Reshaping a nanobody against an anti-sigma factor antagonist

The starting design was a 112-residue nanobody, modelled against an anti-sigma factor antagonist from Chloroflexota.

Target sequence: MKIEVETIQAPVTISVISLIGELDASNYLTLVEKAADLYQLGTRNLLIDLSQVPFMASSGLVAFHRVALIMREESPAESEDQWNPMRAIAHEVQSESGQDRHCKLLNPQSRVAQTLQVTGFDKILAIYFDREEALASFS

Starting nanobody: EVQLVESGGGLVQAGGSLRLSCVASGIDVSERIMAWYRQPPGNERDWVATIWAEAEFYADSVKGRFTVSRDNAKNTLYLQMNSLEPEDTATYYCWDLDYYIWGQGTLVTVSS

This is the structural model for those sequences.
């Protein structure tokens, strides 16, 4: 899996992370590490472009959740080490507490979009199918 | 080799109940994201219910009537279907997210 980053200086700073290839247990931590690096460089708003991701395993849900925790200023290591991450995600989906303001998803392909919908993950992170609409949503 | 085998389908009168089973081999059903789908005759496959961890999610059309569960000792996923309606007539499939595999399906026919 390749990761490409573009930083946009609109009214707010947004980092756009483009994932290229399959997202699974062998590589999902690479995304988490990239998000942590961007956070340390000042990024607080993150858009994950999924248009080039043909397949995502359940570990992709873990990656997106950890990225969202990073952008909320929560320790990803403390949360991940102390909890079963899949159980933590399921509880958050069931809580219906609302979508994250700082981390959003863009252009999932049909198979990945279906996975996000049937797990209710779209209740945690907003999903956009238009880049300009997604970027505008951060302000 | 990962396999999912559905069973328990059949003919039932409206208002009746059935329990479908999905026996897995090659994977352990505990803690997995698994789902039931159904394909009505001549239509697309529709999502019915998802189970992962202790969470259960249902399509609006089956809420309150259907219950998804699993028995880890038998490595089996279940769908309990109550208050069946003719609209529930379909071939029902078990599904695993990570392997993205389907069983062969089990036919449920609900007569009026």
């Amino acid at each position: 899996m390749k990761i490409e980053v573009e930083t946009i200086q609109a009214p707010v700073t947004i980092s756009v992370i483009s994932l290229i290839g399959e997202l699974d247990a062998s590589n999902y931590l690479t995304l988490v590490e990239k998000a942590a690096d961007l956070y340390q460089l000042g990024t607080r708003n993150l858009l994950i472009d999924l248009s080039q991701v043909p397949f995502m395993a359940s570990s992709g849900l873990v990656a997106f959740h950890r990225v969202a925790l990073i952008m909320r200023e929560e320790s990803p290591a403390e949360s991940e080490d102390q909890w079963n991450p899949m159980r933590a995600i399921a509880h958050e989906v069931q809580s219906e507490s609302g979508q994250d303001r700082h981390c959003k998803l863009l252009n999932p392909q049909s198979r990945v979009a279906q996975t996000l919908q049937v797990t209710g993950f779209d209740k945690i992170l907003a999903i956009y199918f238009d880049r300009e609409e997604a970027l505008a949503s951060f302000s | 080799e990962v396999q999912l085998v559905e069973s328990g389908g059949g003919l039932v009168q409206a208002g009746g109940s059935l329990r479908l089973s999905c026996v897995a081999s090659g994977i352990d059903v505990s803690e997995r994201i698994m789902a039931w789908y159904r394909q009505p005759p001549g239509n697309e496959r529709d999502w019915v219910a998802t189970i992962w961890a202790e969470a259960e999610f249902y399509a609006d059309s089956v809420k309150g009537r259907f219950t998804v569960s699993r028995d880890n000792a038998k490595n089996t996923l279940y769908l309990q279907m109550n208050s069946l309606e003719p609209e529930d007539t379909a071939t029902y499939y078990c599904w695993d997210l990570d392997y993205y595999i389907w069983g062969q399906g089990t036919l449920v026919t609900v007569s009026s």

Residues are numbered sequentially along each chain, not by an antibody scheme. The binder's CDR2 lay against the target's helical stretch from Met86 to Gln94, while its CDR3 reached target Ala57, Ser58, Arg111 and Thr115. Between them, binder Trp47, Thr50 and Trp95 met target Val118. All structures and outcomes here came from computation, and none from experiment.

Below, mutated residues belong to the binder and their contact partners to the target.

1. Trp52Phe and Glu54Gly altered CDR2, where the tryptophan had rested on Met86, Ile89, Ala90 and Thr119 and the glutamate had formed a salt bridge with Arg87. Following these mutations, the binder was predicted to bind more strongly, and became the running best. Phe52 kept all but Met86, which binder Ala53 picked up, while Gly54 made no steady contact. The smaller ring may have fitted better, and the salt bridge seemed dispensable.

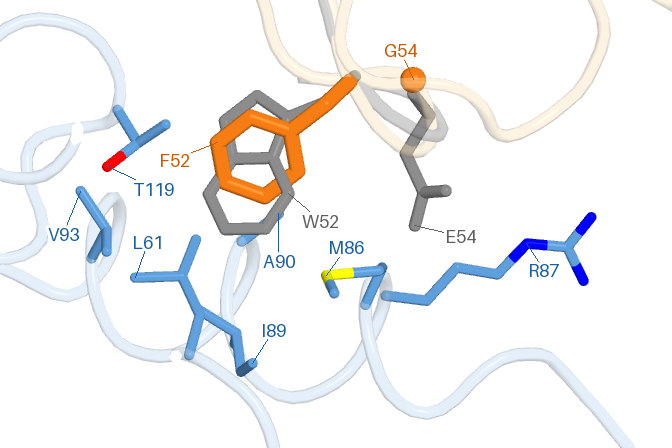
Trp52Phe and Glu54Gly near target Met86, Arg87, Ile89, Ala90 and Thr119, with old side chains gray, new ones orange and target residues blue. The close-ups each come from a single predicted structure, whose polar contacts are dashed; the description keeps to bonds found in a majority of the models.

2. Ile33Leu changed a CDR1 residue touching Thr119, and Phe52Gln replaced the ring on Ile89, Ala90 and Thr119. With both in place, predicted binding fell sharply. Leu33 still reached Thr119, but Gln52 only grazed Met86, Ala90 and Thr119. A flexible amide probably covered this greasy patch poorly.

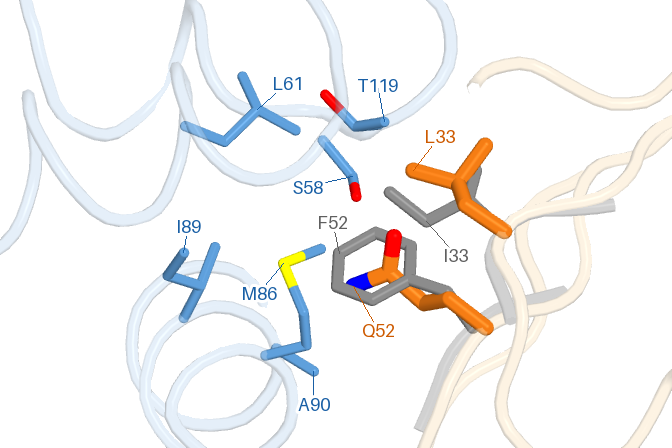
Ile33Leu and Phe52Gln near target Met86, Ile89, Ala90 and Thr119.

3. Ile33Tyr and Ala53Asn enlarged residues lying against Thr119 and against Met86 and Arg87, respectively. Grafting them onto the running best greatly loosened its predicted grip. No reliable pose emerged, so crowding at either site remained a guess.

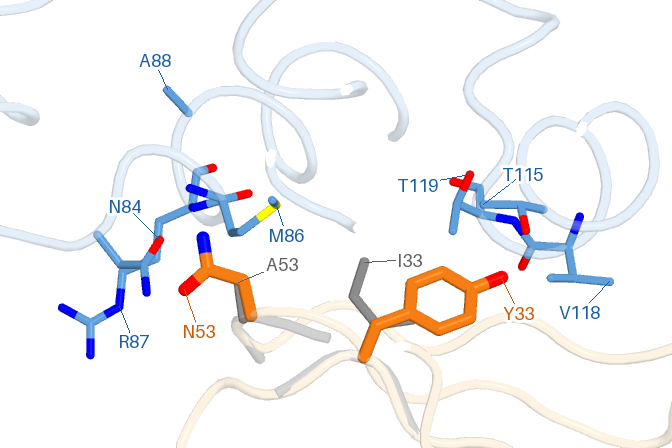
Ile33Tyr and Ala53Asn, laid onto the earlier design's pose, near target Met86, Arg87 and Thr119.

4. Asp98Ser and Tyr100Phe altered CDR3, where the aspartate had hydrogen-bonded to Ser58, including its backbone, and the tyrosine had leaned on Arg111. If tested, this mutant would be expected to finish far behind the running best. It could not be placed with confidence. Serine may have been too short to preserve the Ser58 bonds, though the lost tyrosine hydroxyl could also have mattered.

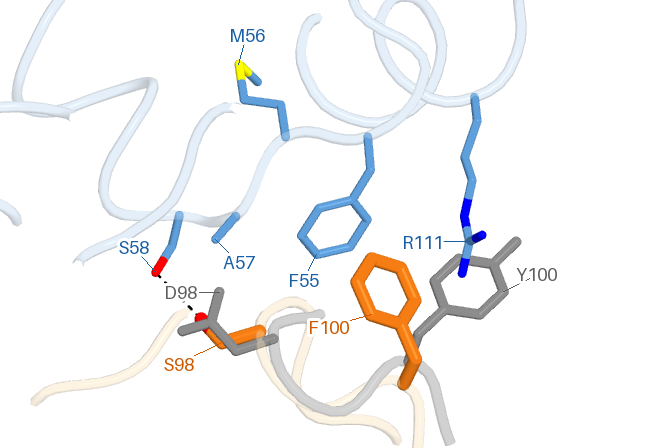
Asp98Ser and Tyr100Phe near target Phe55, Ser58 and Arg111.

5. Phe52Val removed the ring from Ile89, Ala90 and Thr119, while Leu97Phe enlarged a CDR3 residue touching Ser58 and Thr115. Following these mutations, the binder was predicted to bind much more weakly. Val52 reached only Thr119, Phe97 traded Ser58 for Val118, and binder Tyr37 lost its hydrogen bond to Gln114. Valine was hydrophobic but probably too small for its patch.

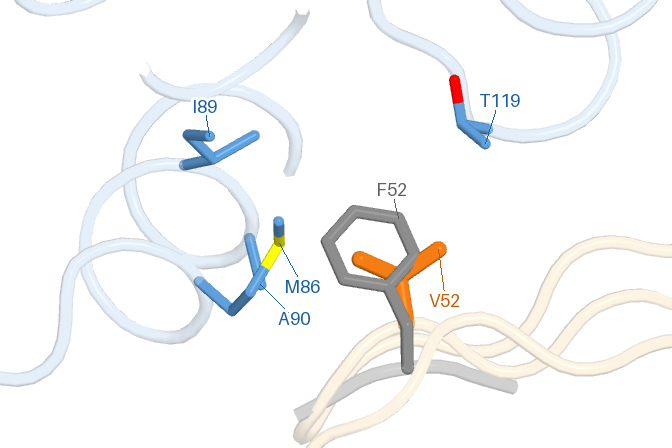
Phe52Val near target Met86, Ile89, Ala90 and Thr119.

6. Thr50Ser trimmed a CDR2 residue that both touched Val118 and hydrogen-bonded to its backbone, and Tyr100Ile replaced the ring beside Arg111. With these in place, computed binding dropped steeply. Ser50 kept the hydrogen bond but lost the packing, and Ile100 found no lasting partner. Either loss could have been responsible.

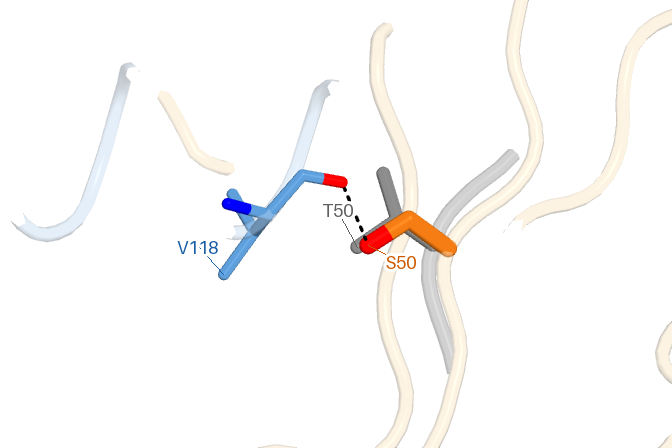
Thr50Ser beside target Val118.

7. Ala55Leu and Phe57Asn changed CDR2 residues that had touched Gln94 and Val93, respectively. Grafting them onto the running best improved its predicted grip, and both were kept. Leu55 spanned Ala90, Val93 and Gln94, while Asn57 hydrogen-bonded to the backbone of Gln117 and Val118. The leucine apparently took over the hydrophobic work as the amide found polar partners.

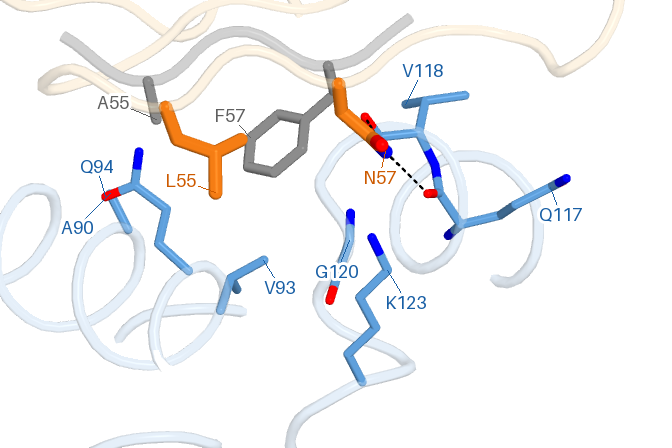
Ala55Leu and Phe57Asn near target Ala90, Val93, Gln94, Gln117 and Val118.

8. Asn57Arg replaced that backbone-binding amide, and Tyr100Asp replaced a ring that by now touched Phe55 and Arg111 and hydrogen-bonded to the latter. If tested, this mutant would be expected to come out ahead, so it became the running best. Arg57 retained both backbone bonds and added packing on Thr119 and Gly120, despite approaching the like-charged Lys123. Asp100 formed a salt bridge with Arg111. Either the wider coverage or the charge pairing could have helped.

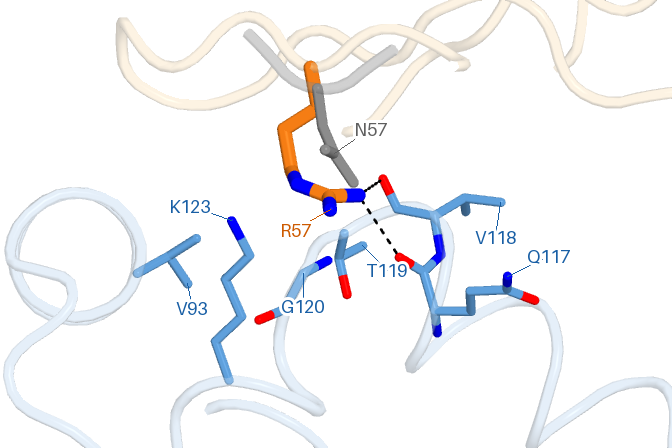
Asn57Arg near target Gln117, Val118, Thr119, Gly120 and Lys123.

9. Ile33Val shortened a residue now touching Ser58, Met86 and Thr119, and Arg57Asn withdrew the arginine from the Gln117 to Gly120 stretch. Following these mutations, the binder was predicted to bind about as strongly as before, and the running best stood. Val33 only brushed its neighbours, and Asn57 bonded to the Val118 backbone alone. Arginine therefore seemed inessential, unless the valine masked its loss.

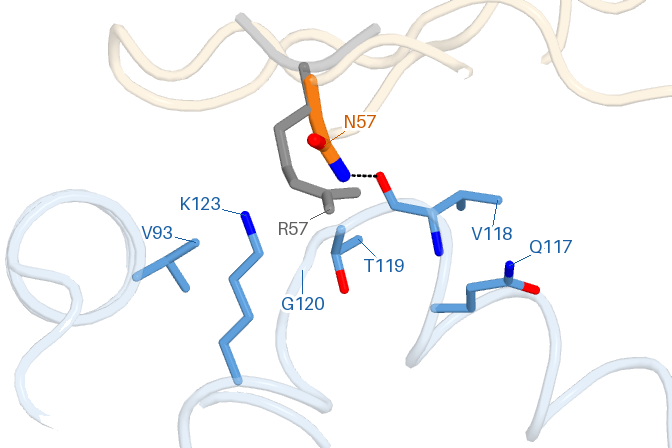
Arg57Asn near target Gln117, Val118, Thr119, Gly120 and Lys123.

10. Ile33Val again shortened the residue against Ser58, Met86 and Thr119, this time with Thr50Ile, which removed the hydroxyl bonded to the Val118 backbone. With these in place, predicted binding rose, and both were carried forward. Val33 again made only glancing contact, while Ile50 packed against Val118. Nonpolar contact there plausibly outweighed the hydrogen bond, although Thr50Ile was never tried alone.

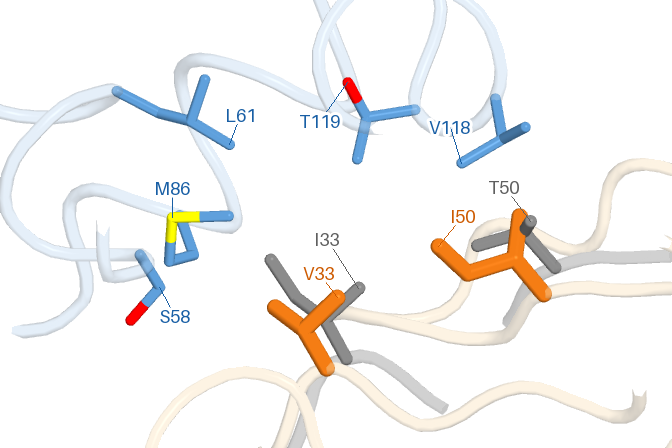
Ile33Val and Thr50Ile near target Ser58, Met86, Val118 and Thr119.

11. Phe52His changed the ring now lying on Met86, Ala90 and Thr119, and Asp100His replaced the acid that touched Phe55 and paired with Arg111. Grafting them onto the running best weakened its predicted grip considerably. His52 touched Met86 and Ala90 and bonded to the Thr119 backbone, while His100 kept both neighbours without the salt bridge. The lost charge pair, the more polar ring at 52, or both were likely causes.

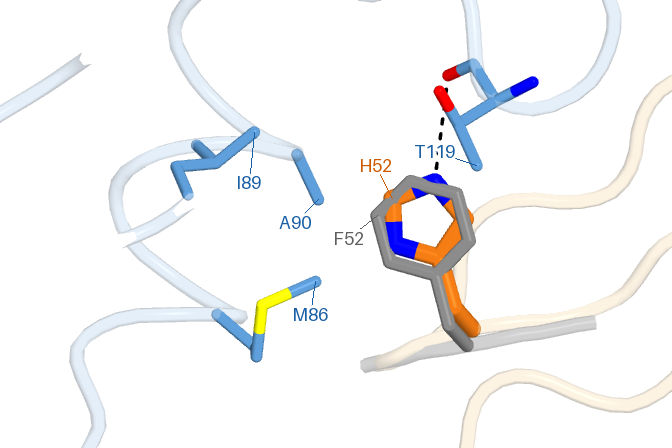
Phe52His near target Met86, Ala90 and Thr119.

12. Ile50Ala cut back the side chain on Val118, and Phe52Glu put an acid where the ring had met Met86, Ala90 and Thr119. If tested, this mutant would be expected to trail the running best by a wide margin. It yielded no trustworthy pose. Removing hydrophobic bulk while bringing a charge to a nonpolar patch probably undermined the centre of the interface.

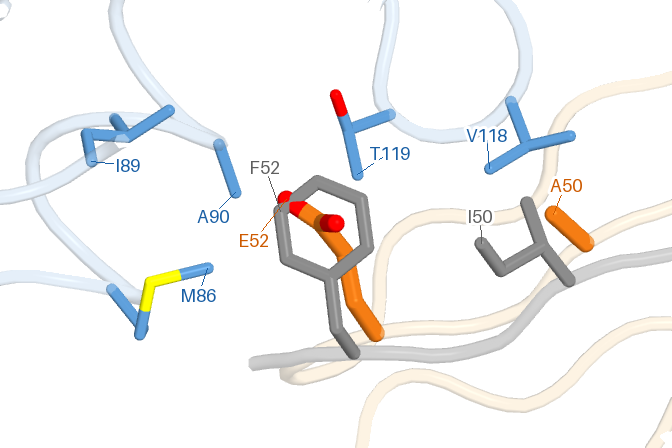
Ile50Ala and Phe52Glu near target Met86, Ala90, Val118 and Thr119.

13. Phe52Trp and Leu55Ala restored two starting residues, replacing the ring on Met86, Ala90 and Thr119 and the leucine on Ala90, Val93 and Gln94. Following these reversions, the binder was predicted to bind more weakly. Trp52 kept the same partners, but Ala55 lost Val93 and scarcely reached the other two. That pointed toward the missing leucine, without clearing the tryptophan.

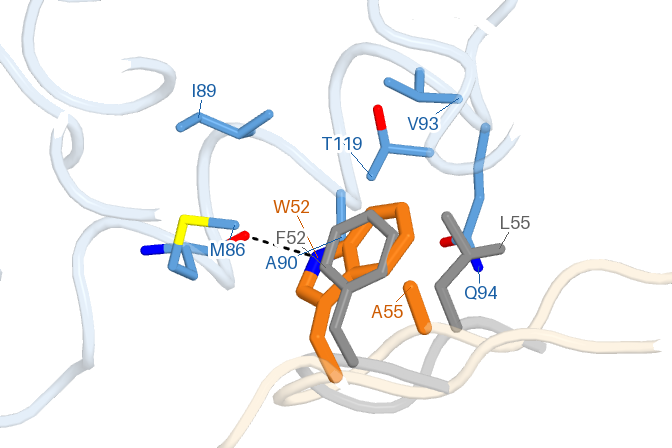
Phe52Trp and Leu55Ala near target Met86, Ala90, Val93, Gln94 and Thr119.

14. Arg57Lys replaced the residue bonded to the Gln117 and Val118 backbone, and Asp100Leu removed the acid paired with Arg111. With these in place, computed binding fell a long way. Lys57 lay along Val118, Thr119 and Gly120 without those hydrogen bonds, and Leu100 touched only Phe55. Packing alone apparently could not replace the lost polar interactions.

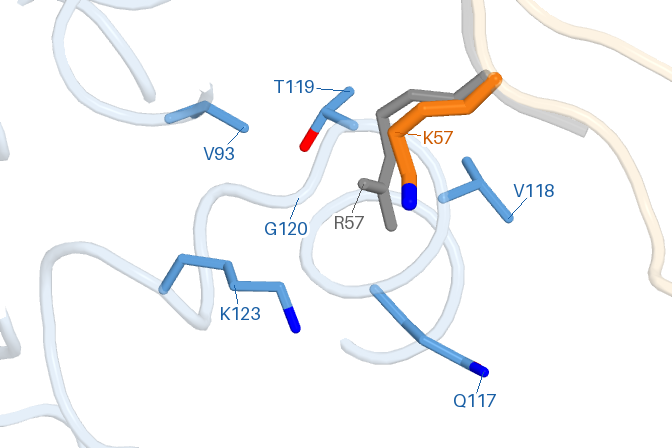
Arg57Lys near target Gln117, Val118, Thr119 and Gly120.

15. Phe52Tyr added a hydroxyl to the ring on Met86, Ala90 and Thr119, and Asp98Asn neutralized the residue bonded to Ser58. Grafting them onto the running best left its predicted grip essentially unchanged, and neither was kept. Tyr52 preserved the packing and added a bond to the Thr119 backbone, while Asn98 kept both Ser58 bonds. Position 98 thus seemed to need hydrogen bonding more than charge.

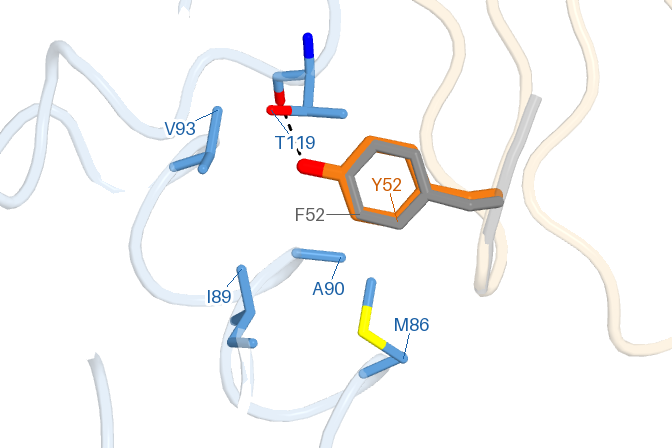
Phe52Tyr near target Met86, Ala90 and Thr119.

The best design overall was mutant 10, carrying Ile33Val, Thr50Ile, Trp52Phe, Glu54Gly, Ala55Leu, Phe57Arg and Tyr100Asp. It was predicted to bind far better than the start, with a confidently modelled interface.

Final nanobody: EVQLVESGGGLVQAGGSLRLSCVASGIDVSERVMAWYRQPPGNERDWVAIIFAGLERYADSVKGRFTVSRDNAKNTLYLQMNSLEPEDTATYYCWDLDYDIWGQGTLVTVSS

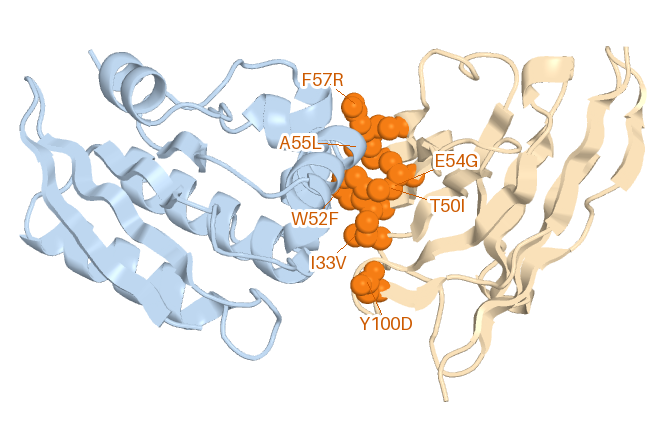
The final complex, with the target pale blue, the binder pale orange and side chains that differ from the start shown as orange spheres.

Because mutations came in pairs, the lesson at each position remained an inference. The predictions favored a hydrophobic centre: binder Phe52, or tyrosine, over target Met86, Ala90 and Thr119; binder Ile50 and Trp47 on target Val118; and binder Leu55 across target Ala90, Val93 and Gln94. The best design also retained binder Ala53 and Leu97.

Around that centre, they favored well-matched polar groups: arginine or asparagine at binder 57 for the target backbone around Val118, aspartate or asparagine at 98 for target Ser58, and aspartate at 100 for target Arg111. They argued against small or strongly polar residues at 52, shrinking 50 or 55, and giving up the polar contacts at 57, 98 and 100.